Target, an RNA pyrophosphohydrolase from Bacillota: MFIRKSARALLINSENKILLFKFKFPEIQGEKVLWVTPGGGVEEHETFEQALKRELFEETGLVFNSIGSWVWTKEVIFNGTKGDFISYERYYLVKSNNVDISFENMTLNEVRTLNGFKWWSIDELLSSSEEFFTQQVGKLLLEIILGSLPNSPINIC

Starting design, a 94-residue minibinder: EEVLYVVLFMVKGGDGIIARIDEDDYELLEDAFEKIAELDEDEEPSEEDVQAVIDALKEVYEKKYGEPYELDDPAKLYRLLNNGNSGSFLKKIR

The site centres on target residues D100 to K118. The binder's second strand pairs with the backbone of target N115 and F117, while binder V6, L8, I18 and I93 cover a hydrophobic patch formed by target F103, M106, L108, V111 and F117. Charged target residues, including D100, R112 and K118, border it. Every structure and every shift in binding described here is computed, and none has been measured.

If you try R20Y and S88H in the binder, what outcome for binding would you anticipate?

Prediction: Essentially no change. On the second strand, Y20 keeps arginine's hydrogen bond to the backbone of target R112 and also reaches that of V111. Loop residue S88 only grazes the target, whereas H88 hydrogen-bonds to target S102. These bonds may merely replace bonds to water, or the substitutions may offset each other. The starting design remains the incumbent.

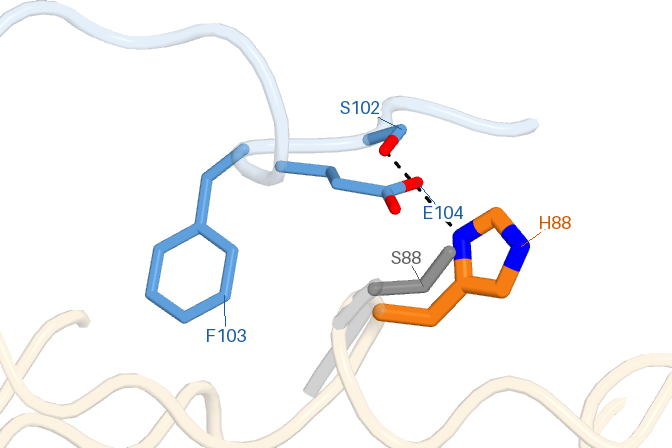
S88H beside target S102, F103 and E104, with the old side chain gray, the new one orange and target residues blue. Here and below, any dashes link polar atoms that lie close in one sampled model; the text goes by what most predictions agree on, which may be fewer bonds.

Are G16N and S88N together expected to make this a weaker binder?

Prediction: Not weaker; stronger, in fact. N16 preserves glycine's backbone pairing with target F117, and its side chain now rests against that residue and hydrogen-bonds to its backbone. N88 bonds to target S102. Nearby, binder I18 shifts from target F103 to F117, and binder D15 loses contacts with target K118 and W119. Reinforced strand pairing is a plausible cause, though neither substitution is tested alone. Both are carried forward.

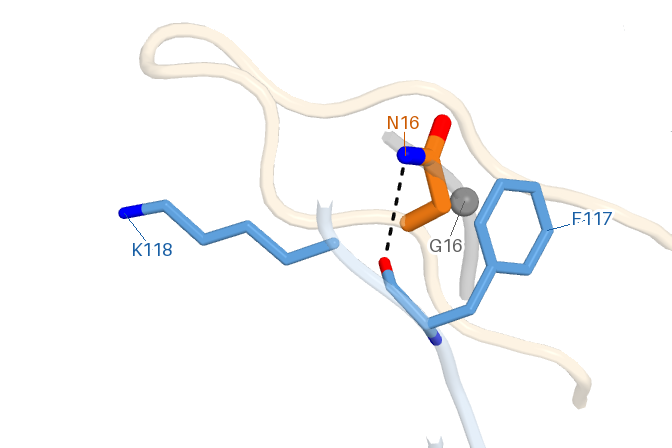
G16N with target F117 and K118.

How does the L81Y variant compare with the incumbent in predicted affinity?

Prediction: It falls short. Neither leucine nor tyrosine at this third-helix position keeps contact with the target, but binder K76 loses a salt bridge to target D100. The bulkier ring may disturb how the helix sits.

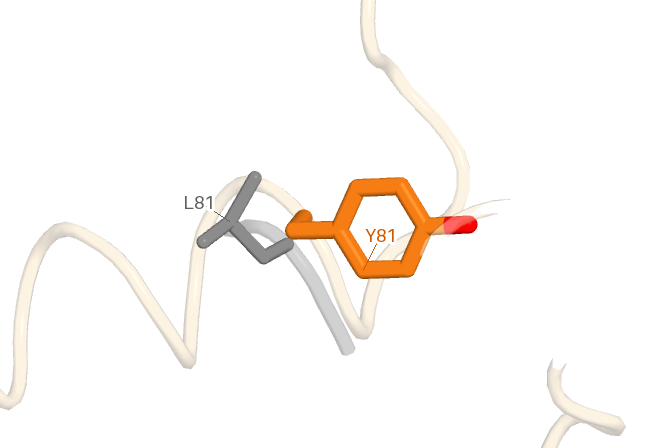
L81Y, with no target residue close enough to draw.

What would you expect E2D and G13A to do to binding?

Prediction: A decline. Both positions lie in loops. E2 forms a salt bridge with target R112 that aspartate, one methylene shorter, does not maintain. Position 13 goes from brushing target K118 to hydrogen-bonding with it through the binder backbone. The lost bridge may outweigh that gain, although replacing a flexible glycine could carry its own cost.

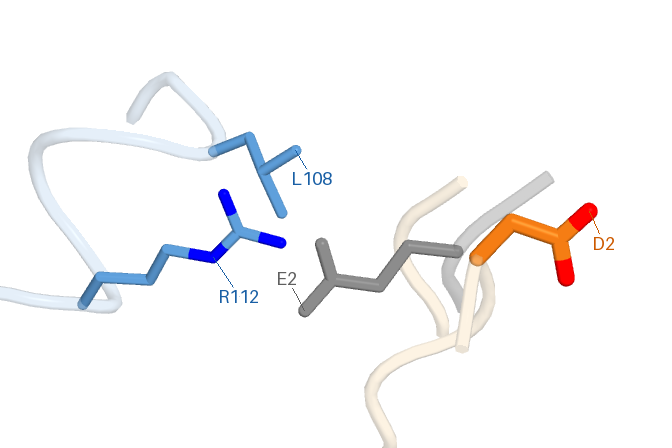
E2D with target L108 and R112.

Does G14F weaken the modelled binding?

Prediction: Yes, greatly. G14, on the second strand, lightly touches target F117 and K118, while phenylalanine finds no lasting partner. Binder D15 regains packing against target K118, so the contacts alone hardly explain the drop. Glycine may permit a backbone shape or close approach that a large ring prevents.

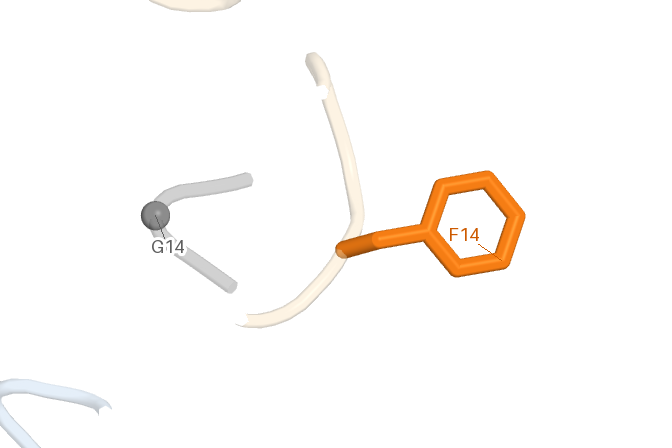
G14F, with the old binder laid onto the new pose and no target residue close enough to draw.

Where does a variant with R79Y and F89A stand against the incumbent in computed affinity?

Prediction: Far below it. On the third helix, R79 forms a salt bridge with target D100, whereas neutral tyrosine only leans against it. Binder K76 and L80 also lose their hold on that aspartate, and binder R20 comes near the like charge of target R112. Loop position 89 skims target F103 before and after. Lost charge pairing probably matters, but removing the phenylalanine ring could also loosen the binder's fold.

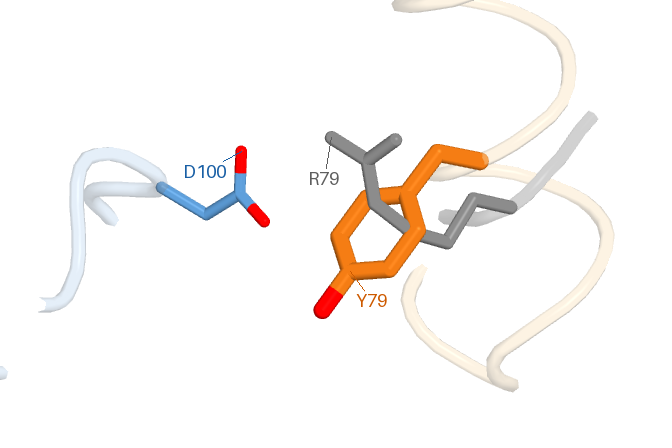
R79Y with target D100.

If you try D15E, what outcome for binding would you anticipate?

Prediction: An improvement. In the incumbent, D15 on the second strand has only slight contact with target F117. Glutamate forms a salt bridge with target K22 and lies against target W35, suggesting that its extra methylene brings the same charge within reach of new partners. Binder G13 also gains a backbone hydrogen bond to target K118. This variant becomes the incumbent.

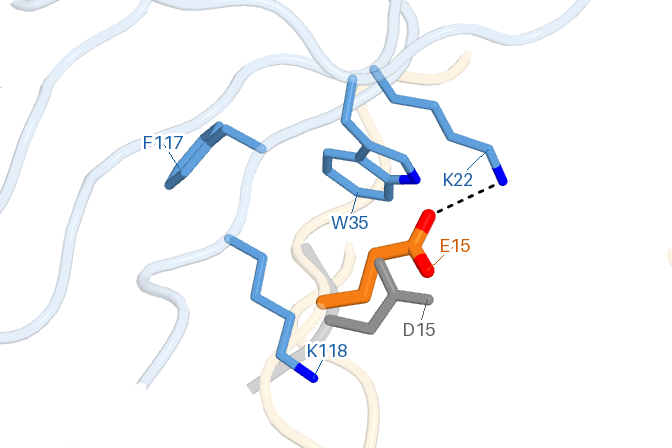
D15E with target K22, W35, F117 and K118.

Are I54L and K91R predicted to make the binder weaker?

Prediction: No, they make it stronger. Position 54, in the second helix, stays out of the interface. On the third strand, R91 retains lysine's packing against target F103 and E104 and adds hydrogen bonds to the backbone of target F103, E104 and M106. Arginine's broad guanidinium group suits a loop with exposed carbonyls, though I54L may contribute from within the binder. Both substitutions are kept.

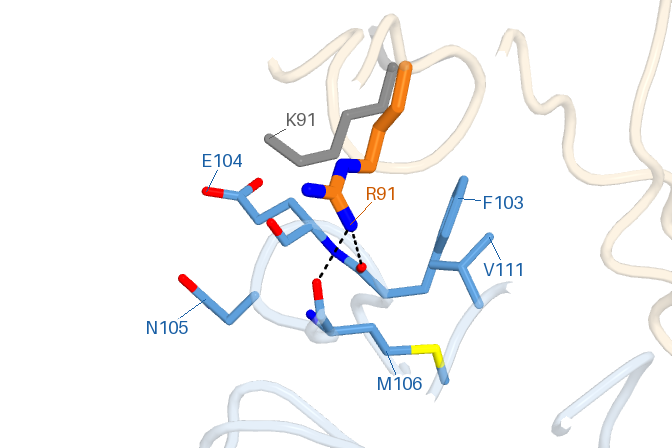
K91R with target F103, E104, N105, M106 and V111.

How does a variant carrying L57M and L81Y compare with the incumbent in expected affinity?

Prediction: It ranks lower. Neither position 57 in the second helix nor 81 in the third engages the target, before or after. The contacts offer no explanation, and altered packing within the binder is one possibility.

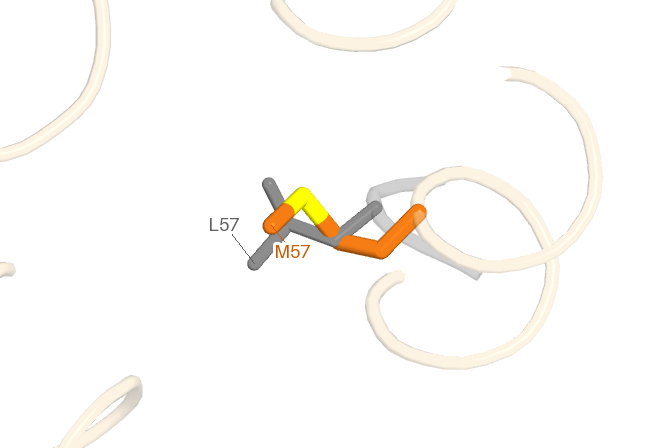
L57M, with no target residue within drawing range.

What outcome for binding would you anticipate from L81Y alone on the present incumbent?

Prediction: A decline. Again, neither side chain holds on to the target. Seeing the same result in a different background suggests that leucine suits this helix better than the larger, more polar tyrosine.

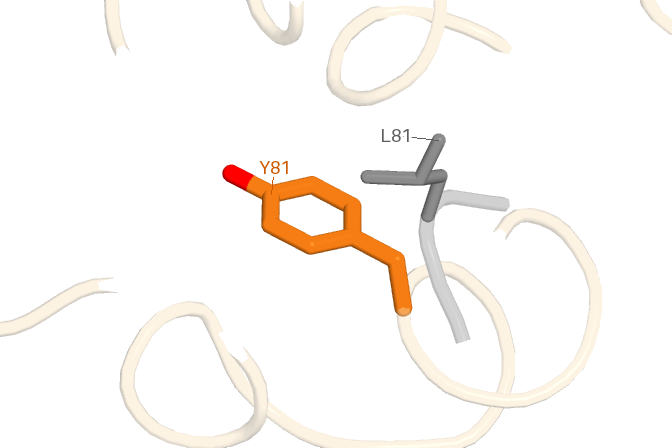
L81Y, with no target residue near enough to show.

Would K92P make this a weaker binder in the model?

Prediction: Yes, a weaker binder. Neither residue at this third-strand position has a lasting target contact, but neighbouring R91 loses its hydrogen bond to the backbone of target M106. Binder V6 and L80 also slip from target V111 and D100, respectively. Proline lacks an amide hydrogen and restricts the backbone, so it probably distorts the strand.

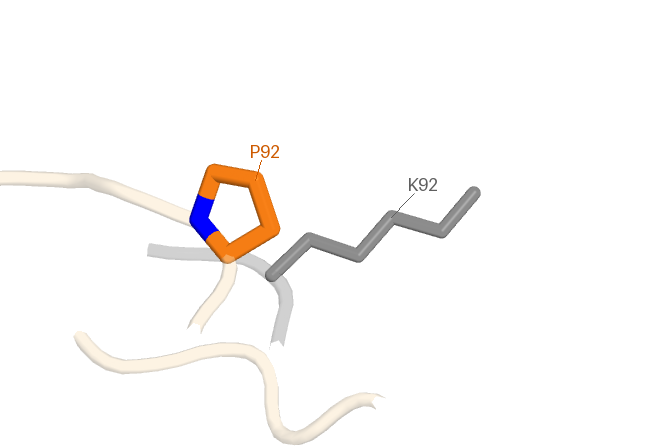
K92P, with no target residue close enough to draw.

How does P74E compare with the incumbent in predicted affinity?

Prediction: It matches it closely. Proline and glutamate both stay clear of the target at this third-helix position, which seems to tolerate the added charge. The incumbent is unchanged.

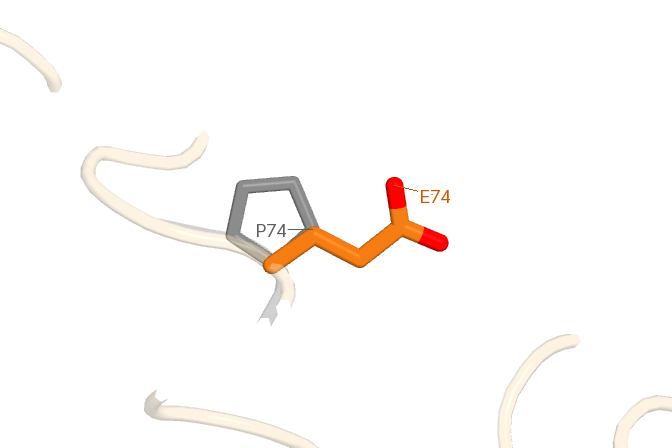
P74E, with no target residue within drawing range.

If you introduce L8I and I17N, what would you expect for binding?

Prediction: A decline. On the first strand, L8 spans target F103 and F117, whereas isoleucine, branched nearer the backbone, reaches only F103. Position 17, on the second strand, grazes target N115 and G116 either way. Binder V6 also loses target F103, and binder I18 loses target M106. Poorer coverage of the hydrophobic patch may be responsible, as may asparagine's lower preference for strands.

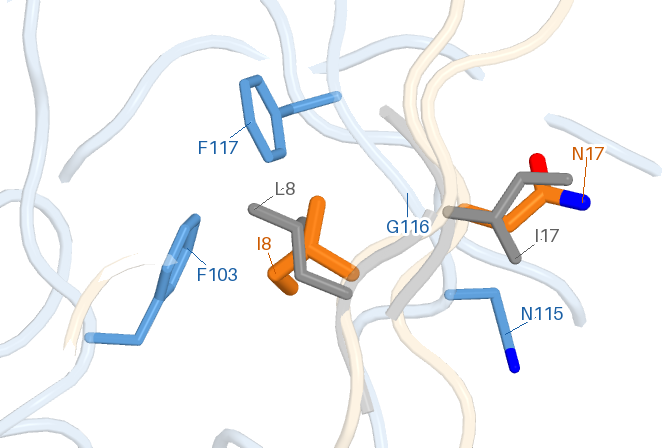
L8I and I17N with target F103, N115, G116 and F117.

Do F89V and L90E weaken the computed binding?

Prediction: Yes, they do. F89 and L90, where a loop enters the third strand, both brush target F103, and their replacements keep no target contact. Binder L4 takes over from V6 against target V111, and binder L80 leaves target D100. A smaller side chain and a new charge may unsettle this hydrophobic corner, though their effects cannot be separated.

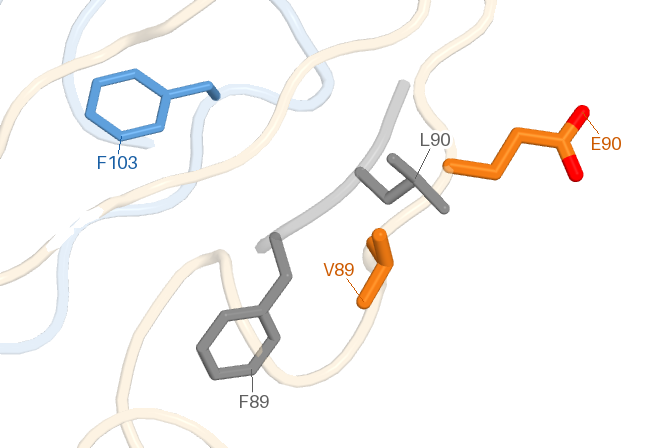
F89V and L90E with target F103.

Where does a variant with F33R and L81Y stand against the incumbent in modelled affinity?

Prediction: It falls short. Position 33 in the first helix, like 81, has no stable target contact with either side chain, yet binder L80 loses its packing against target D100. Arginine could disrupt the fold, but L81Y is unfavorable by itself, so the effect of F33R remains unknown.

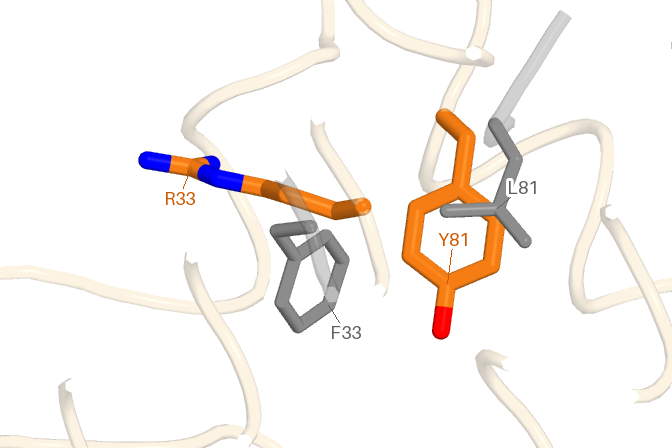
F33R and L81Y, with no target residue near enough to show.

The best design carries D15E, G16N, I54L, S88N and K91R, and is predicted to bind far better than the start: EEVLYVVLFMVKGGENIIARIDEDDYELLEDAFEKIAELDEDEEPSEEDVQAVLDALKEVYEKKYGEPYELDDPAKLYRLLNNGNSGNFLRKIR

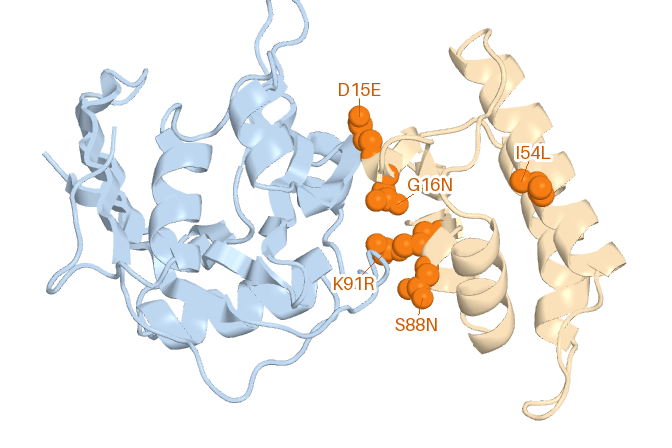
The final complex, with the target pale blue, the binder pale orange and side chains that differ from the start as orange spheres.

Against this target, the predictions favor a binder strand paired with target N115 and F117, supported by hydrophobic binder residues V6, L8, I18 and I93 over the patch around target F103. At the rim they favor long, complementary charges: glutamate at binder position 15 for target K22 and, less certainly, glutamate at 2 for target R112 and arginine at 79 for target D100. Hydrogen-bonding side chains complete the interface, with binder N16 at target F117, binder N88 at target S102 and binder R91 along the target loop's backbone, although each is tested only alongside another substitution.

Within the binder, the predictions disfavor a bulky ring at G14, proline at strand position 92 and tyrosine at L81. Paired substitutions also argue for preserving L8, I17, F89 and L90. A residue with little or no target contact can still matter, probably by holding the interface in shape.